The target was a GNAT family N-acetyltransferase from Pseudomonas.

Target sequence: MRLYTPDTNDYPEMSEVWERSVRATHDFLPDAYIIRLKGLLTQYLDSVTLFCTRDEQLKITGFAGVNKNRLDILFIDPNHRGKKLGTQLLTHAIEHFDIRELDVNEQNTQALGFYLRHGFEVFSRSEVDGLGQPYPMLRMRLPRRN

Starting minibinder: MRRRRREEEARRLFREIFRVIAELRATPPGSEEYREKKRELERLFRREEEMEERGDVVDEEVKDFMSDFLTHLLYLQI

Predicted complex (target, then binder):
Amino acid sequence: MRLYTPDTNDYPEMSEVWERSVRATHDFLPDAYIIRLKGLLTQYLDSVTLFCTRDEQLKITGFAGVNKNRLDILFIDPNHRGKKLGTQLLTHAIEHFDIRELDVNEQNTQALGFYLRHGFEVFSRSEVDGLGQPYPMLRMRLPRRN
Amino acid sequence: MRRRRREEEARRLFREIFRVIAELRATPPGSEEYREKKRELERLFRREEEMEERGDVVDEEVKDFMSDFLTHLLYLQI
């Protein structure tokens, strides 16, 4: 298993992976809004430490972004789901970047289950997300190894 | 003064958009309720576009809304 460090030349490809993921789960979003969100995503990518998976043709299949001890981003190309890419990215984040915390939307039960299986536990709940919107958020942490 | 009223109106619209999106995510696709909520969301997006065209929202408010929206979409997509 091999992970890669993307650079700014990879951002357009990463944005396409993000777009496919969003369109697969949010078919009600207008194209104009997705385009605007892609612009914001590329700016945000500069603020985190990135790593990615690639297929045999070196195309990006998933990526993650970390900030200090937090996992901020984890996206898998929907065409490559079921290949344990999420596990590969999360394990790398824990082992090489010492990530210990993340937030997950309470309604995202699939992601919640994924993080629980990897040893994270819920330690806090907010009725609102970090921007004050009424989307309950679960704060999760990886217990210290002793 | 007028700026405060326009900002409040824009924030109400953005909260409604997020609410309908959250409801759509919890509604079975293909149901009549889903179709109704999609039409409501389309109306809300049109109102937002009209506010931008009239100059009733400023670029900072739009960026804040889009940033909130992006944050809502950042969580794991597996």

Nothing here was measured: all structures and outcomes were computed predictions.

## Candidate 1

For the I21M and L70T variant, the predicted strength of binding shrank sharply against the starting design, which served as the first reference. Binder I21 in helix 1 had rested on target F28, and binder L70 in helix 3 on target W18, L40 and L41. The variant could not be placed reliably. A small, polar threonine may have covered that oily patch poorly, though either swap could have been responsible.

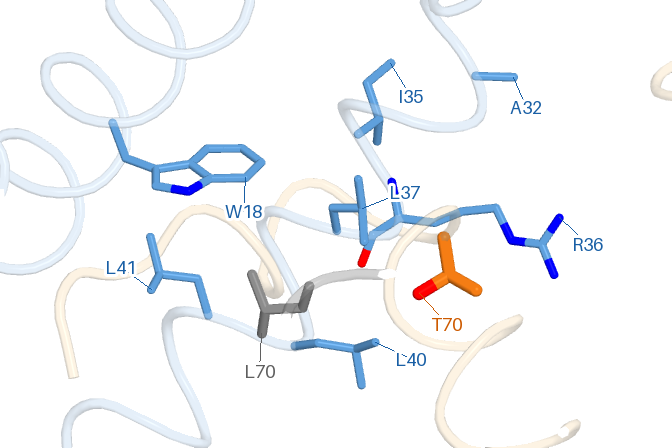
L70T, overlaid on the reference pose near target W18, L40 and L41, with the old side chain gray, the new one orange and target residues blue. Dashes in these pictures mark polar contacts in a single prediction; some don't hold up in repeat predictions, and the text doesn't count them.

## Candidate 2

With the reference as the baseline, L41Y and T71L greatly lowered predicted affinity. Binder L41 in helix 2 had packed against target F28, while binder T71 had no consistent partner. No dependable complex emerged, so crowding by the tyrosine remained only a guess.

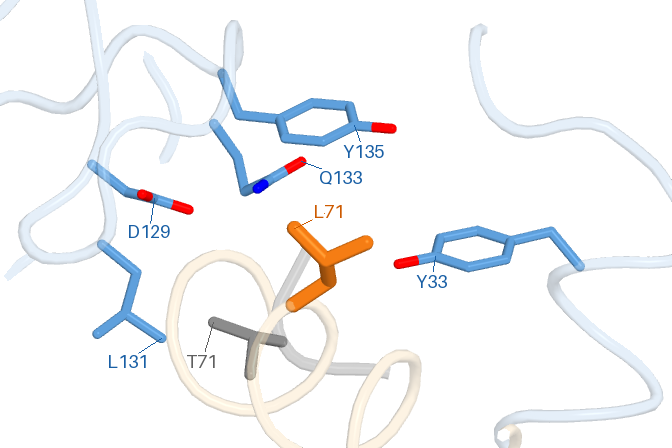
T71L with target Y33, L131 and Y135.

## Candidate 3

For the binder carrying V62E and M66W, predicted association was strongly disfavored relative to the reference. In helix 3, binder V62 had grazed target R36, and binder M66 had lain across target Y33, R36, L37 and L40. The new arrangement was uncertain, but a rigid tryptophan may have fitted badly where a flexible methionine had reached four neighbors.

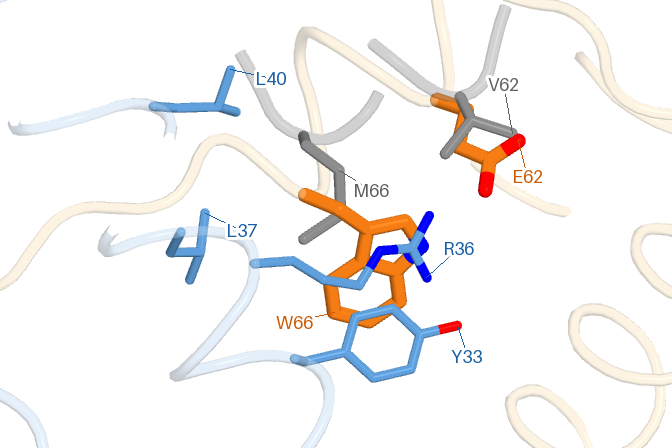
M66W and V62E, overlaid on the reference pose near target Y33, R36, L37 and L40.

## Candidate 4

Set against the reference, L41F with E52K came out worse in predicted binding. The first swap enlarged a side chain facing target F28. The second reversed the charge of binder E52 in helix 2, which had formed a salt bridge with target R36. Repulsion was plausible, but no trustworthy pose was available to confirm it.

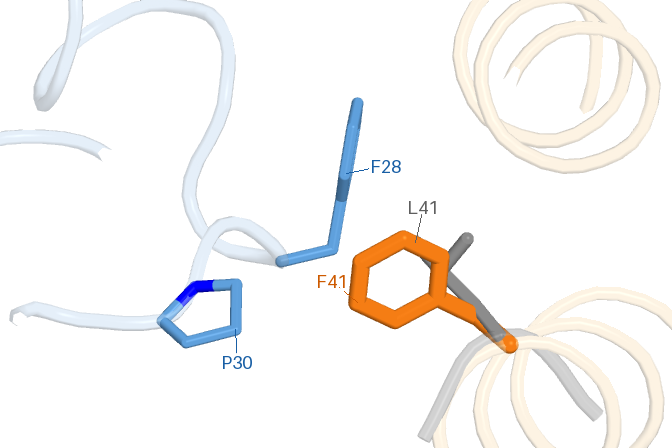
L41F, overlaid on the reference pose near target F28 and P30.

## Candidate 5

For the F45M and L76M variant, predicted affinity fell far below the reference. Binder F45 in helix 2 had covered target P30 and Y33. Binder L76 in helix 3 had nestled among target L74, A111, F114 and Y115. The variant found no convincing placement, perhaps because methionine lacked the flat face that phenylalanine had offered the proline and tyrosine rings.

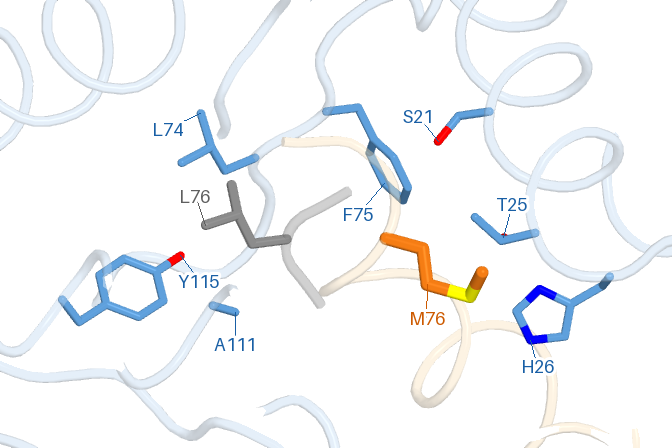
L76M, overlaid on the reference pose near target L74, A111 and Y115.

## Candidate 6

The predicted verdict on R25Y and F45Y was much reduced binding. Binder R25 in helix 1 had leaned on target H26, and its swap removed a long, charged side chain. F45Y kept the ring facing target P30 and Y33 but added a hydroxyl. With the complex unresolved, the two effects could not be separated.

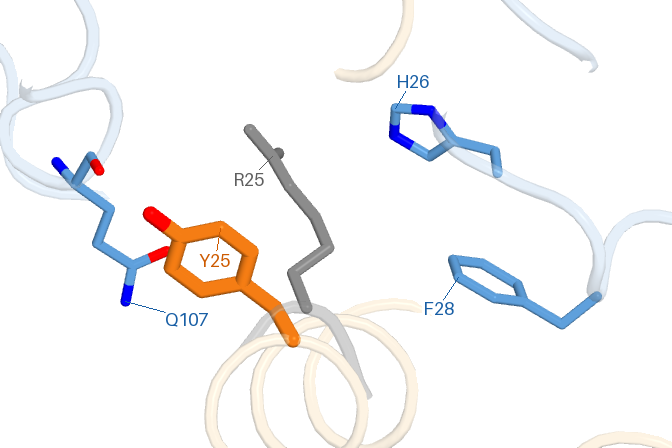
R25Y, overlaid on the reference pose near target H26, F28 and Q107.

## Candidate 7

For the E52Y and L74M variant, the predicted strength of binding persisted at about the reference level. Binder Y52 only brushed target R36, and the salt bridge was gone. In helix 3, binder M74 kept the leucine's contact with target F75 but traded target Y44 for I73. The salt bridge thus appeared dispensable, at least in this pairing. Neither swap was kept.

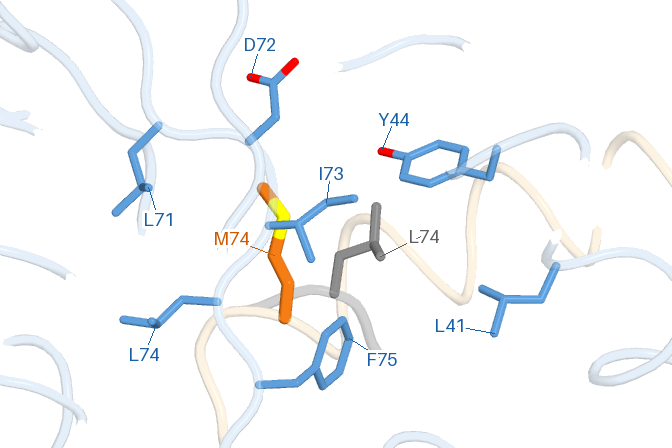
L74M with target Y44, I73 and F75.

## Candidate 8

Taking the reference as the baseline, F45Y and L70F lowered predicted affinity steeply. Both enlarged binder side chains that had been packed against the target, one at P30 and Y33, the other at W18, L40 and L41. No reliable pose resulted. Threonine and phenylalanine had now both accompanied losses at binder position 70, hinting that leucine's size and shape mattered.

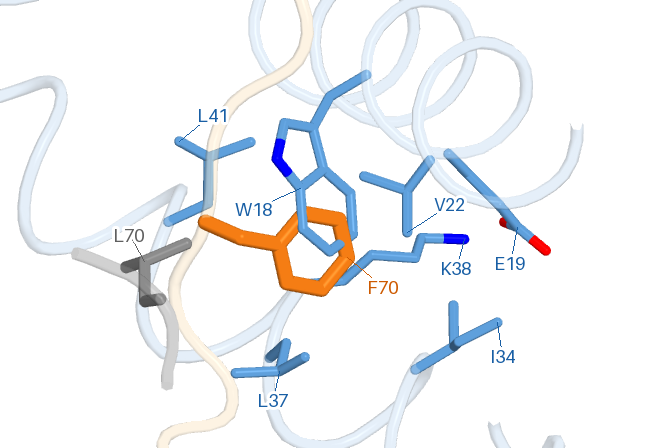
L70F, overlaid on the reference pose near target W18, L37 and L41.

## Candidate 9

For the binder carrying E48D and Y75F, modelled association was heavily disfavored relative to the reference. Binder E48 in helix 2 had hydrogen-bonded to target Y33, and binder Y75 in helix 3 had packed on target D103, V104 and M137. The variant's position was indeterminate. Aspartate may have been too short to reach, or the tyrosine hydroxyl may have suited its partly polar surroundings.

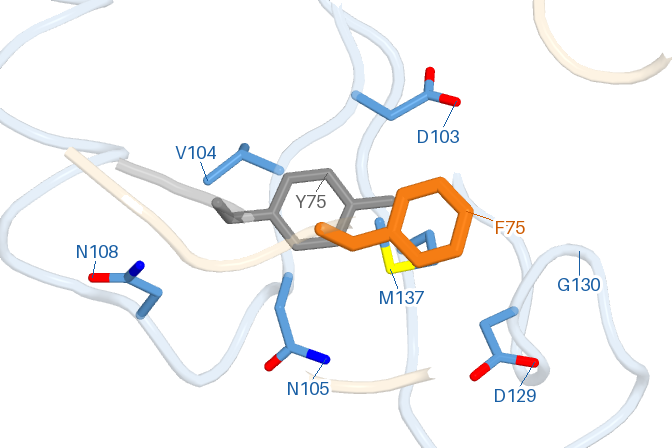
Y75F with target D103, V104 and M137.

## Candidate 10

Compared with the reference, R15Q with L74Y was predicted to bind worse. Binder R15 in helix 1 had only skimmed target Q133, whereas binder L74 had sat against target Y44 and F75. The docking was doubtful, but that site may have accommodated slender leucine and methionine more readily than a broad ring.

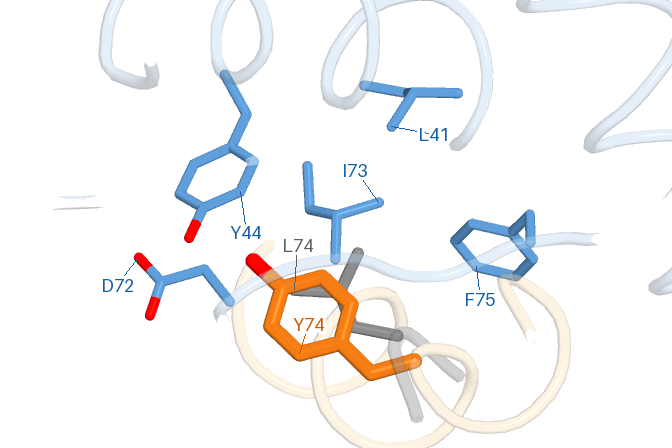
L74Y, overlaid on the reference pose near target Y44, I73 and F75.

## Candidate 11

For the L24F and H72Y variant, predicted affinity rose relative to the reference. Binder F24 in helix 1 packed on target F28, as the leucine had. In helix 3, binder Y72 retained the histidine's contact with target Y135, reached target N105 and H26, and hydrogen-bonded to the latter. Binder K38 also gained a salt bridge with target D27. The longer, hydroxyl-tipped tyrosine plausibly helped, although neither swap was tested alone. Both entered the new reference.

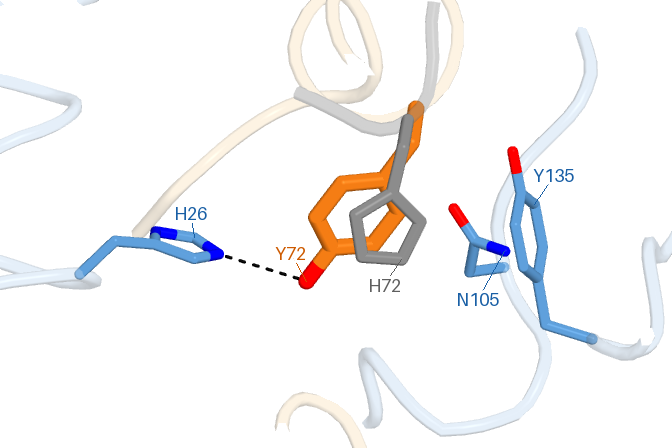
H72Y with target H26, N105 and Y135.

## Candidate 12

The computed verdict on D68I and Q77S was reduced binding. Binder I68 in helix 3 packed on target L131, Q133 and Y135, which the aspartate had merely grazed. In the terminal loop, binder S77 lightly touched target L74 and I76, replacing glutamine's wider set of glancing contacts. Binder Y72 lost its hydrogen bond to target H26. The added hydrophobic packing apparently did not offset the other changes.

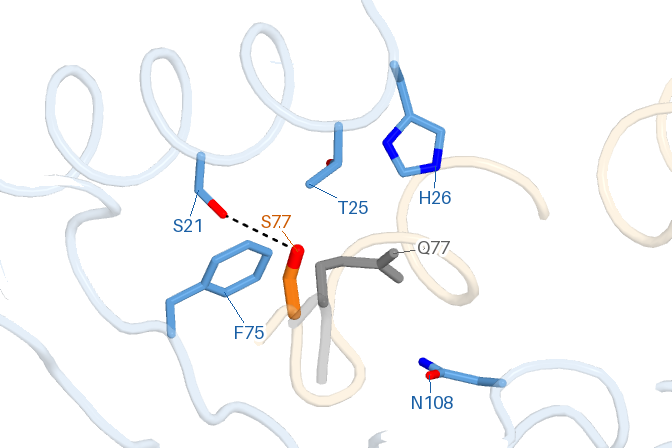
Q77S with target T25, H26, F75 and N108.

## Candidate 13

For the F69L and L76M variant, the predicted strength of binding grew. In helix 3, binder L69 kept the phenylalanine's contact with target L37 but released target L29. Binder M76 packed on target H26, whereas the leucine had met target L74 and made a backbone hydrogen bond with target N108. Binder F45 and E49 gained backbone-mediated hydrogen bonds with target Y33, while binder Y72 lost its hold on target H26.

These mixed changes did not clearly explain the gain. They did suggest that candidate 5's loss came from F45M or its different context, rather than from L76M itself. Both swaps were carried forward.

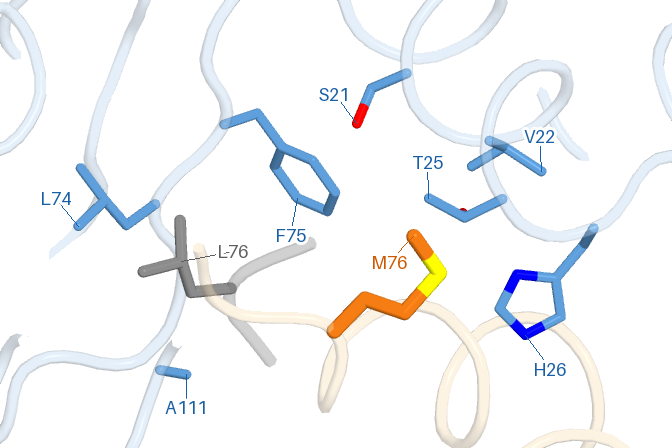
L76M with target T25, H26 and L74.

## Candidate 14

From the baseline of this reference, L41N and E52R lowered predicted affinity drastically. The first put a polar amide where binder L41 had met target F28, and the second set a positive charge opposite target R36. Either mismatch could have explained why the complex lacked a well-defined pose.

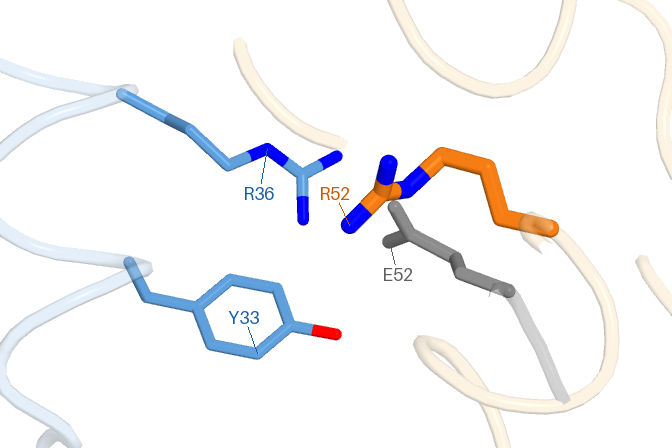
E52R with target Y33 and R36.

## Candidate 15

For the binder carrying E48R and E52N, predicted association was far less favored than for the reference. The swaps removed the two glutamates that had engaged target Y33 and R36, and no credible pose remained. Since candidate 7 had tolerated losing the salt bridge, suspicion fell more on binder position 48, or on the combined shift toward positive charge.

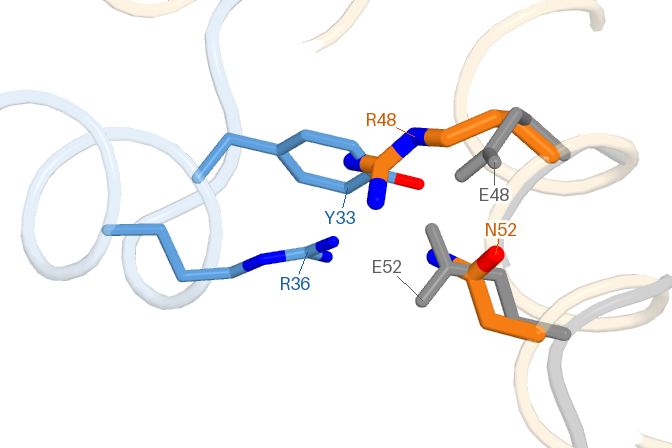
E48R and E52N, overlaid on the reference pose near target Y33 and R36.

## Candidate 16

Weighed against the reference, R6K with Q77G came out far better in predicted binding. Binder position 6 in helix 1 had no lasting target contact before or after. Binder Q77 had only grazed target L74 and Y115, but G77 formed a backbone hydrogen bond with target N108. Binder Y72 recovered its packing and hydrogen bond with target H26, and binder A22 gained a backbone hydrogen bond with target Q107. Glycine may have let the tail adopt a shape unavailable to glutamine or serine, though its effect was not isolated. Both swaps joined the reference.

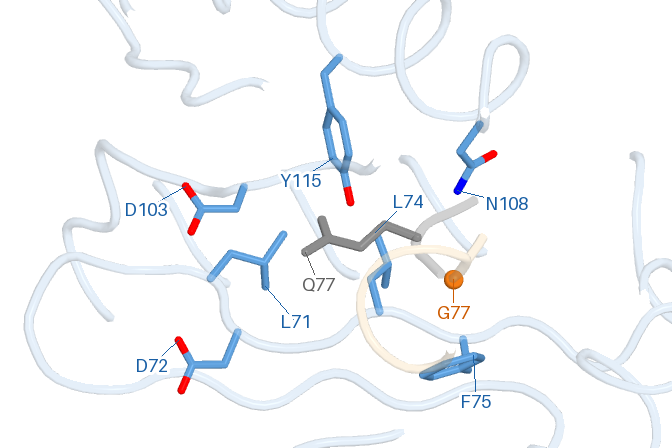
Q77G with target L74, N108 and Y115.

## Candidate 17

For the Y34R and I78R variant, predicted affinity fell relative to the reference. Binder Y34 in helix 2 had packed on and hydrogen-bonded to target D27. Arginine, despite its complementary charge, made no stable contact. Terminal binder I78 had paired backbones with target L74 and packed against target L74, A111 and F114, whereas R78 made only a backbone hydrogen bond with target N108. That hydrophobic patch probably suited isoleucine better.

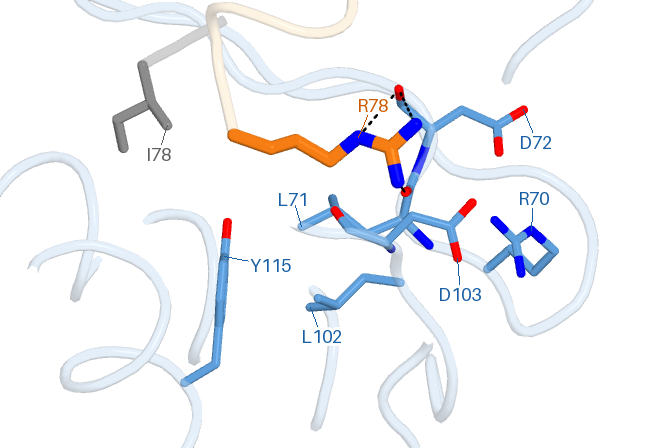
I78R, with the reference binder overlaid on the new pose, near target L71, D103 and Y115.

## Candidate 18

The predicted verdict on I21M and F45K was greatly reduced binding. Binder I21 had contacted target F28, and binder F45 had spanned target F28, L29, P30 and Y33. The variant could not be docked with confidence. Charged lysine was probably a poor substitute on that nonpolar surface, but I21M, also present in candidate 1, may have contributed.

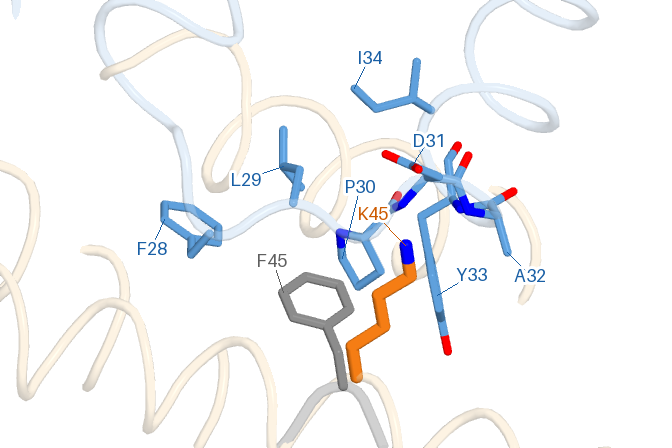
F45K, overlaid on the reference pose near target F28, L29, P30 and Y33.

## What the predictions favored

Candidate 16 was the best design, carrying R6K, L24F, F69L, H72Y, L76M and Q77G. It had a confidently modelled interface and was predicted to bind far better than the start.

Final sequence: MRRRRKEEEARRLFREIFRVIAEFRATPPGSEEYREKKRELERLFRREEEMEERGDVVDEEVKDFMSDLLTYLLYMGI

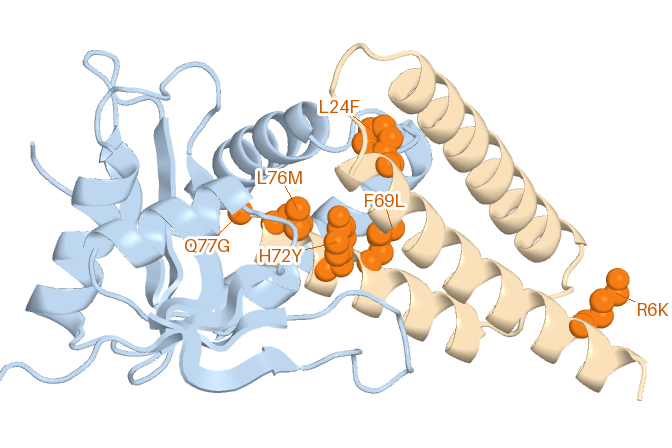
The final complex, with the target pale blue, the binder pale orange and side chains that differ from the start as orange spheres.

Because the swaps came in pairs, preferences at single positions remained inferences. The predictions favored a hydrophobic cluster of binder I21, F24, L41 and F45 around target F28, with F45 extending to target P30 and Y33. At its edge, binder Y34 and K38 supplied polar partners for target D27, and binder E48 for target Y33.

Along helix 3, they favored aliphatic side chains at binder positions 66, 69, 70, 73 and 74, facing target residues that included W18, L37, L40, L41 and Y44. Binder Y72 and M76 met target H26, and binder Y75 lay against target D103, N105 and M137. The preferred tail had glycine at 77, bonding through its backbone to target N108, and isoleucine at 78 against target A111 and F114.

The predictions argued against large rings at binder positions 41, 66, 70 and 74, polar side chains at 41 and 70, and any of the tested replacements for I21, F45 or E48. They also disfavored positive charge at binder positions 48 and 52, near target Y33 and R36, and arginine at 34 and 78.